Improving a minibinder against a Treponema nucleotide pyrophosphohydrolase

The starting design is a 65-residue minibinder with three helices. It lays its first helix across a mostly helical site on the target, a nucleotide pyrophosphohydrolase from Treponema, and adds contacts from its third. All structures and binding effects described here are computed predictions, and none has been measured.

Target sequence: MKINELLQNLQLNWQEELQKDEWFFAKERDKINSSFTVEESFNAIMKVVFFIQSEANAYLCTELVDILYLLIRKSDTTEIPKDFVTNLQVLKKRLAKDMYSLNILKEIESYYRI

Starting binder sequence: MDFESLTDRELVRLYLAKAHIYLSSESGEIRAEAERVLEELREFARDRENEFLIEQFENADELLS

Predicted complex (target, then binder):
Amino acid sequence: MKINELLQNLQLNWQEELQKDEWFFAKERDKINSSFTVEESFNAIMKVVFFIQSEANAYLCTELVDILYLLIRKSDTTEIPKDFVTNLQVLKKRLAKDMYSLNILKEIESYYRI
Amino acid sequence: MDFESLTDRELVRLYLAKAHIYLSSESGEIRAEAERVLEELREFARDRENEFLIEQFENADELLS
């Protein structure tokens, strides 16, 4: 629920907000960190995975991967969300030019031991 | 801006943001400021021989090109 509103706001407003404040995404991550519960973070993981898969803009995708990793760490568990593993290969293909994000995906694999 | 106060990860994020702004903005003033910050970040990384930052800035340029 909270994650759907966050993603919708990003989809509509992120370019304007970034132009006003180069730290816009850092501040959005701070808001997630301060306001999402463990359970909300876990439930948000797959929503972000699916959002990345539909997003055409490479910059927004690389920021969404940072949000994804934050949510995984904030979920405070190594339990892997349903369908995460099967979607991981799709993510890797979409992010093939994004070496920064591919490194984060390697850290996520290490965290989940996959 | 005081780059010394930022972590390597924050510097990479700043570079990505400014590179995107440089490539996407219709304002010459905004593009010029973004370009200046990008060059300052590259100089910062080179002056300190920070190979991680140098590599990540190149990766960002390739991603967004």

On the binder's first helix, R9 and R13 form salt bridges with target D66, and K18 forms one with target E22. Binder V12, L14, L16 and H20 lie against the target's aromatic residues W14, W23, Y59 and Y100. The third helix reaches target A58, Y59 and the stretch from K97 to M99. Every mutation is in the binder, and each design is compared with its parent, the best design so far.

Q: What happens with R13Y and I21L?

A: The design ranks lower, and the parent stays. In the first helix, Y13 rests against target E63 and D66 but cannot make arginine's salt bridge to D66. Binder L21 touches target L18 and Q19 just as isoleucine does. The lost charge pair is the likelier cause, though the two mutations are not separated.

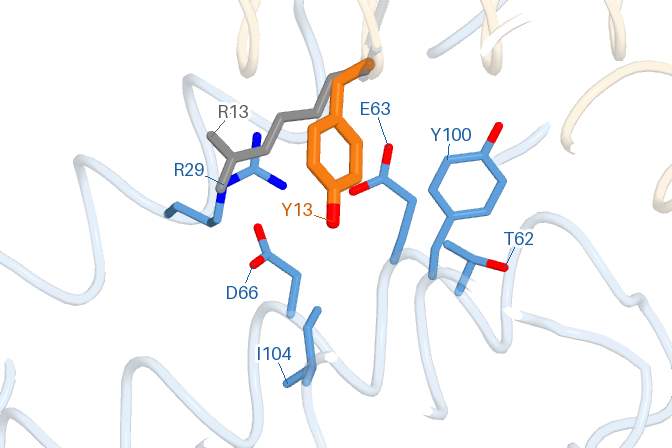
R13Y, with the old side chain in gray, the new one in orange and target residues, including R29, E63 and D66, in blue. These views use one predicted model apiece and draw its polar contacts as dashes; the discussion ignores those that don't recur across predictions.

Q: How does the binder fare with L14R and K18D?

A: The pair is predicted to destabilize the complex greatly and is dropped. Binder L14 lies against the target loop residues E22 and W23, whereas R14 only grazes target L18 and E22. Binder D18 loses the salt bridge to target E22, and binder I21 slips off target L18. Removing both a hydrophobic contact and a complementary charge probably loosens this part of the first helix.

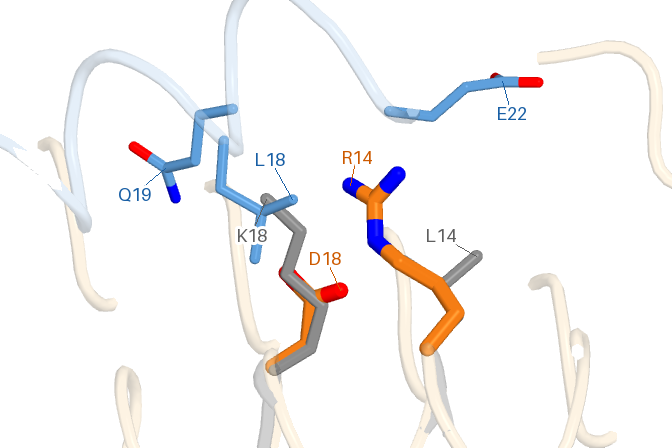
L14R and K18D near target L18, Q19 and E22, with the old binder laid onto the new pose.

Q: What does R48S do?

A: It ranks higher and becomes the parent. Neither side chain at this second-helix position keeps contact with the target. Elsewhere, binder R9, L16 and Q56 gain contacts with target I104, Y100 and M99, respectively, while binder L6 leaves target W23. The binder may settle a little differently, but no direct contact explains the gain.

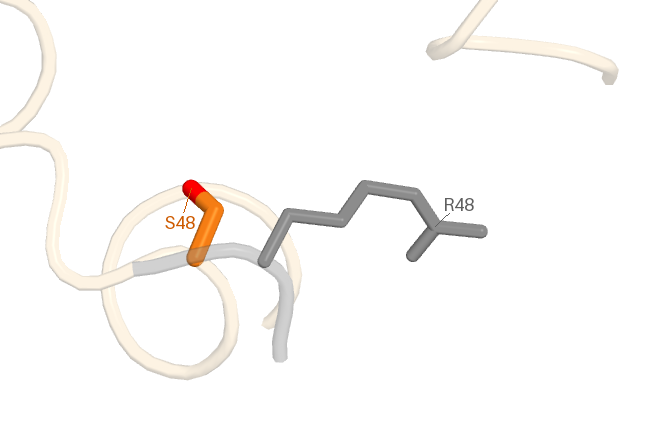
R48S, with no target residue close enough to be drawn.

Q: How do L16Y and Q56L compare with the parent?

A: Together they are predicted to stabilize the complex, and both are carried forward. Binder L16 touches target Y59 and Y100, while Y16 lies against target Y59 and T62 and hydrogen-bonds to target D98. Tyrosine offers a ring for packing and a hydroxyl that leucine lacks. In the third helix, L56 keeps glutamine's contact with target M99 and adds target Y100, both suitable partners for a nonpolar side chain. Binder R13 also shifts its hydrogen bond from target Y100 to T62. Either mutation could supply the gain.

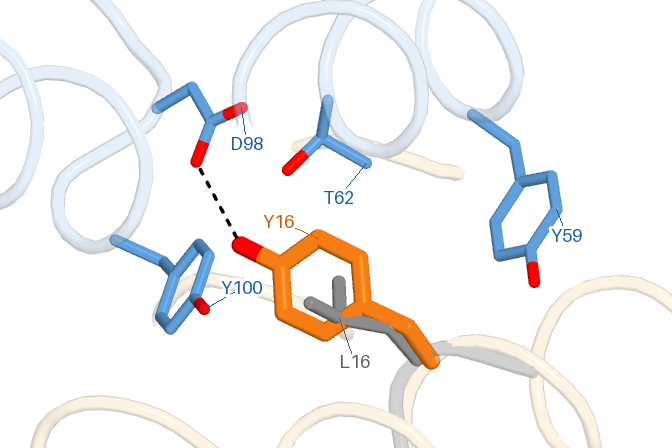
L16Y among target Y59, T62, D98 and Y100.

Q: What is the effect of E55P?

A: The ranking is about the same, so E55 stays. Proline sits against target M99, which glutamate only brushes. Proline can also strain a helix, which might offset the closer fit.

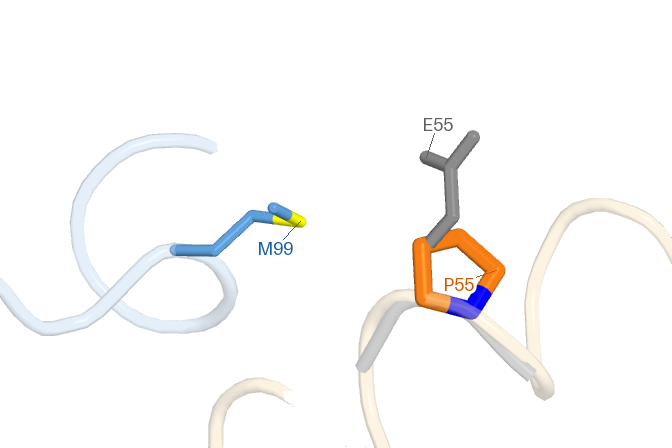
E55P beside target M99.

Q: What follows from E10L and L56I?

A: This design ranks far lower and is discarded. In the parent, E10 skims target W23 and L56 rests on target M99 and Y100. The mutant cannot be placed reliably on the target, so its contacts offer no explanation. Isoleucine branches close to the backbone and may suit the third helix less well, but E10L could equally be responsible.

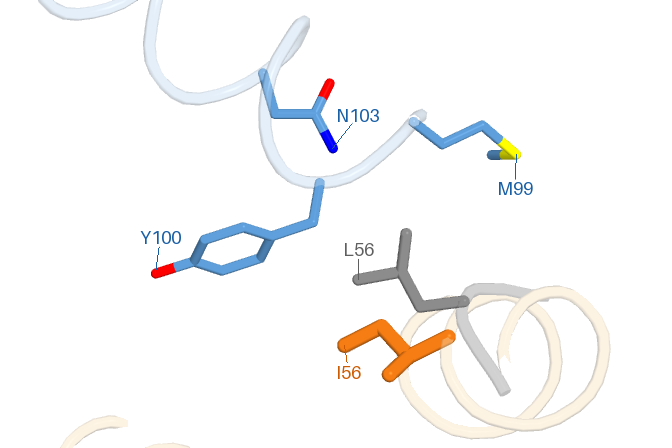
L56I near target M99, Y100 and N103, with the variant laid onto the parent's pose.

Q: Where does N59I rank?

A: It is roughly level with the parent and is not kept. Binder N59, in the third helix, hydrogen-bonds to the backbone of target K97 and M99. Isoleucine gives up those bonds but still touches target M99, and binder A17 picks up target Y59. Nonpolar packing may make up for the lost bonds.

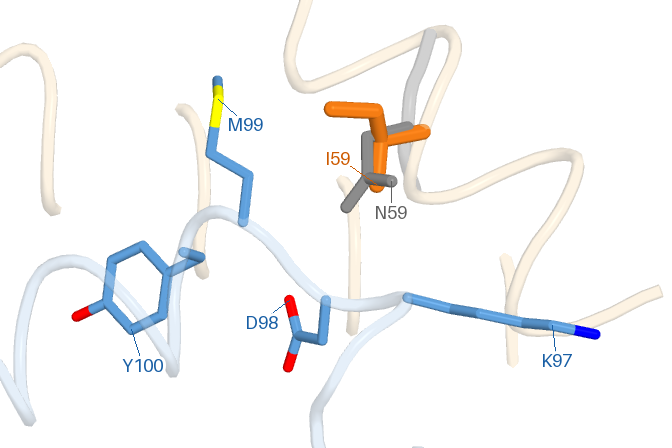
N59I beside target K97, D98, M99 and Y100.

Q: What about N59G with L64M?

A: These mutations are predicted to destabilize the complex, and neither is retained. Unlike isoleucine, G59 loses the packing on target M99 as well as the hydrogen bonds. Near the binder's end, M64 keeps target Y59 but lets go of target A58. Either loss could matter, as could glycine's tendency to weaken helices.

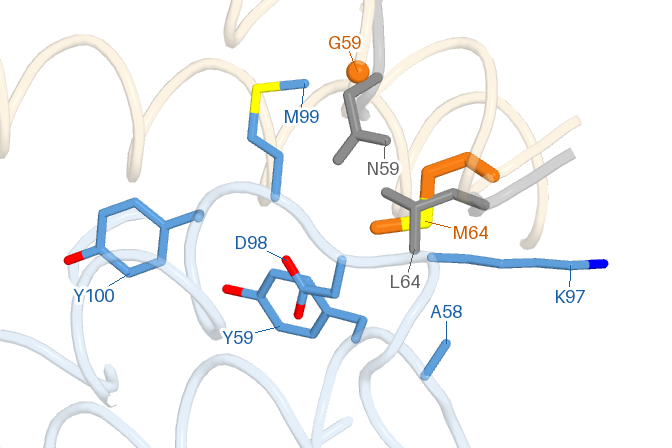
N59G and L64M with target A58, Y59, K97 and M99.

Q: How does A17M fare?

A: It leaves the ranking essentially unchanged, and alanine stays. Methionine keeps this first-helix position's contact with target E22 and extends to target Y59. Binder Y16 gains target Y100, but binder R13 loses its hydrogen bond to target T62, and binder L6 leaves target W23. The gains and losses appear to cancel.

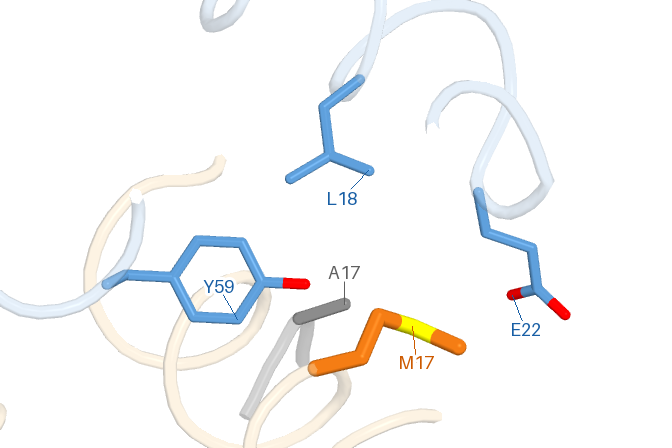
A17M near target L18, E22 and Y59.

Q: What do F52Q and L64W do?

A: The design ranks lower, so the parent stands. Binder position 52 hardly reaches target N103 with either side chain. Binder W64 keeps target Y59 and trades target A58 for T62, and its neighbor L63 also loses target A58. The bulky ring may displace the end of the third helix, although F52Q could contribute too.

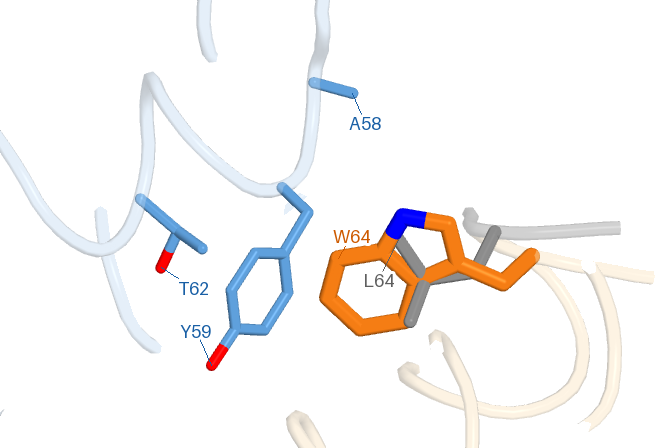
L64W with target A58, Y59 and T62.

Q: What happens with R13G?

A: It is predicted to destabilize the complex greatly, and R13 is retained. The arginine forms salt bridges with target E63 and D66, hydrogen-bonds to target T62 and lies against target Y100. Glycine does none of this, and binder L6 and L64 lose contacts as well. Together with the R13Y design, this suggests that the acidic patch favors a long, positively charged side chain.

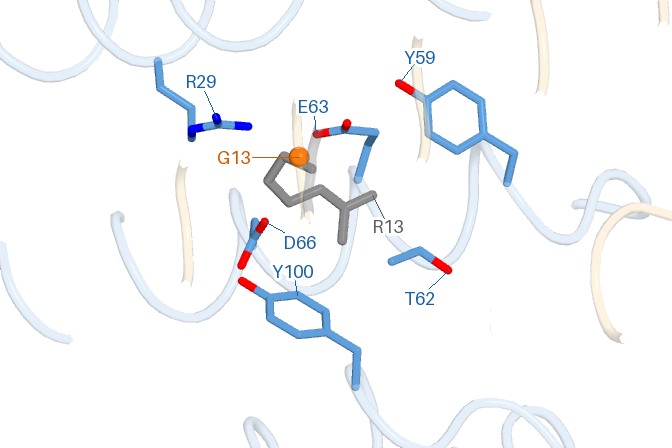
R13G facing target residues that include T62, E63, D66 and Y100.

Q: How does the design with L23H and E43A compare?

A: It ranks higher and is the new parent. Neither position 23 in the first helix nor position 43 in the second holds on to the target, before or after. Binder Y16 gains packing against target D98 and Y100, and binder A17 against target Y59. The effect seems indirect and cannot be assigned to either mutation.

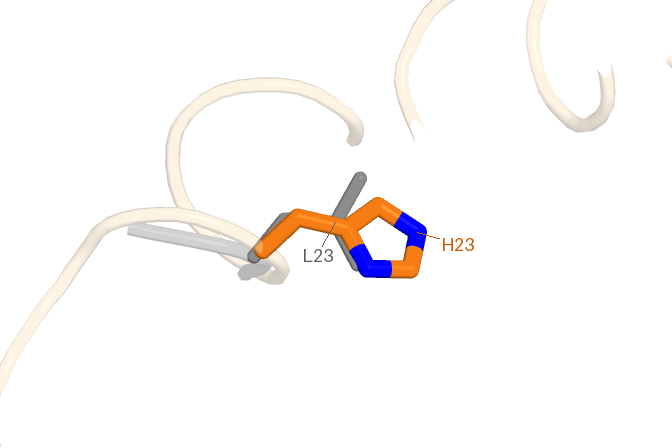
L23H, with no target residue near enough to appear.

Q: What does E10T change?

A: The ranking hardly moves, so E10 stays. Threonine settles against target W23, which glutamate only skims, but binder L6 loses that same ring and binder I30 loses target Q19. This looks like an exchange of contacts with no net benefit.

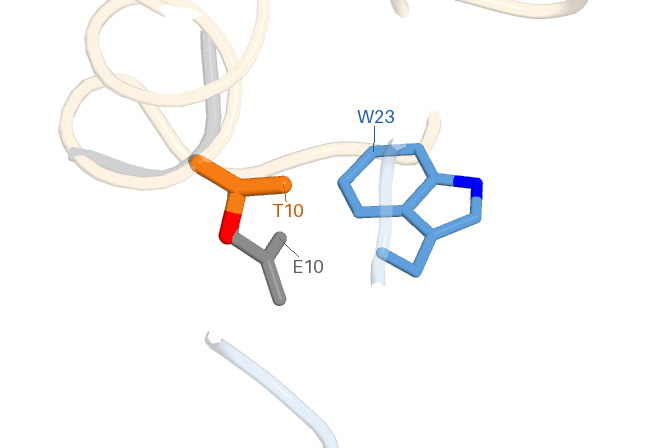
E10T beside target W23.

Q: Where does E55R rank?

A: It comes out about even and is not adopted. In this parent E55 rests on target M99, while arginine makes only glancing contact. Glutamate, proline and arginine fare alike here, so the position appears tolerant.

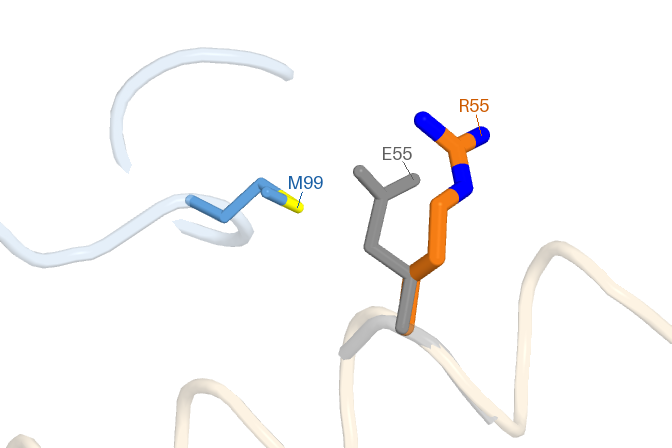
E55R beside target M99.

Q: What is the effect of Y16L with D61S?

A: The design ranks far lower, and both mutations are dropped. Binder L16 keeps only target Y59, giving up target T62, Y100 and D98, hydrogen bond included. Binder A17 and I21 also lose contacts. Position 61 in the third helix makes no lasting contact either way, so the missing tyrosine is the likelier cause, though it is not tested alone.

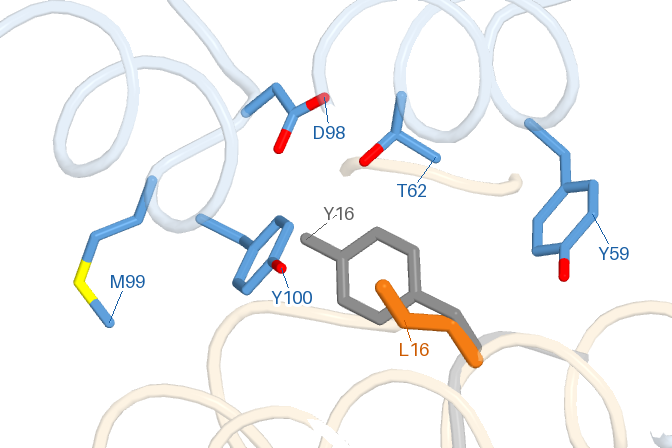
Y16L among target Y59, T62, D98, M99 and Y100.

Q: How does L6V fare?

A: It is predicted to destabilize the complex, so leucine stays. From the loop before the first helix, L6 reaches target W23, while valine is apparently too short. Binder R9 also loses its salt bridge to target D66 and its hydrogen bond to target Y100, pairing with target E107 instead.

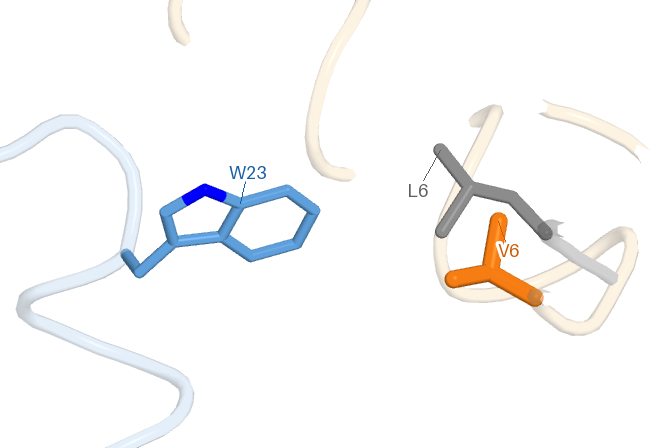
L6V near target W23.

The best design carries L16Y, L23H, E43A, R48S and Q56L. It ranks far higher than the starting design, and its interface is predicted with confidence.

Final binder sequence: MDFESLTDRELVRLYYAKAHIYHSSESGEIRAEAERVLEELRAFARDSENEFLIELFENADELLS

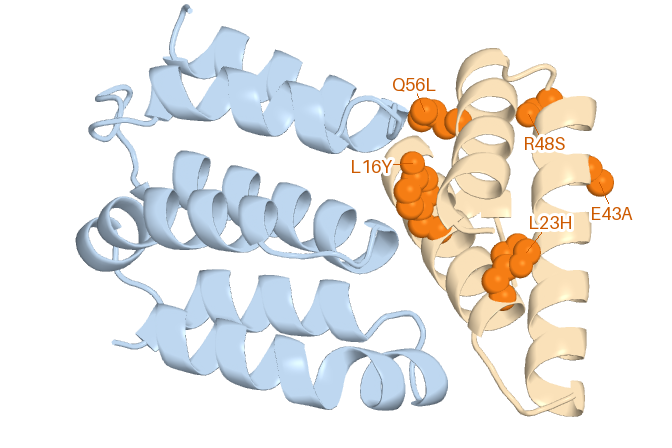
The final complex, with the target in pale blue, the binder in pale orange and side chains that differ from the start as orange spheres.

Against this target, the predictions favor a first helix that combines positive charges with nonpolar and aromatic packing. The clearest case is arginine at binder position 13, facing target E63 and D66, with binder R9 close by. Leucine is preferred to valine at binder position 6, where it reaches target W23. Evidence from paired mutations supports binder Y16 against target Y59, T62, D98 and Y100, and binder L14 and K18 at the target's E22 and W23 loop.

On the third helix, the predictions favor keeping L56 against target M99, L63 and L64 around target A58, and a residue at position 59 that still reaches target M99, such as asparagine or isoleucine. Binder position 55 accepts varied side chains, and mutations away from the interface can help. The changes to avoid are removing the charges that face acidic target residues, shortening the side chains that reach aromatic ones and, less certainly, putting a bulky ring at binder position 64.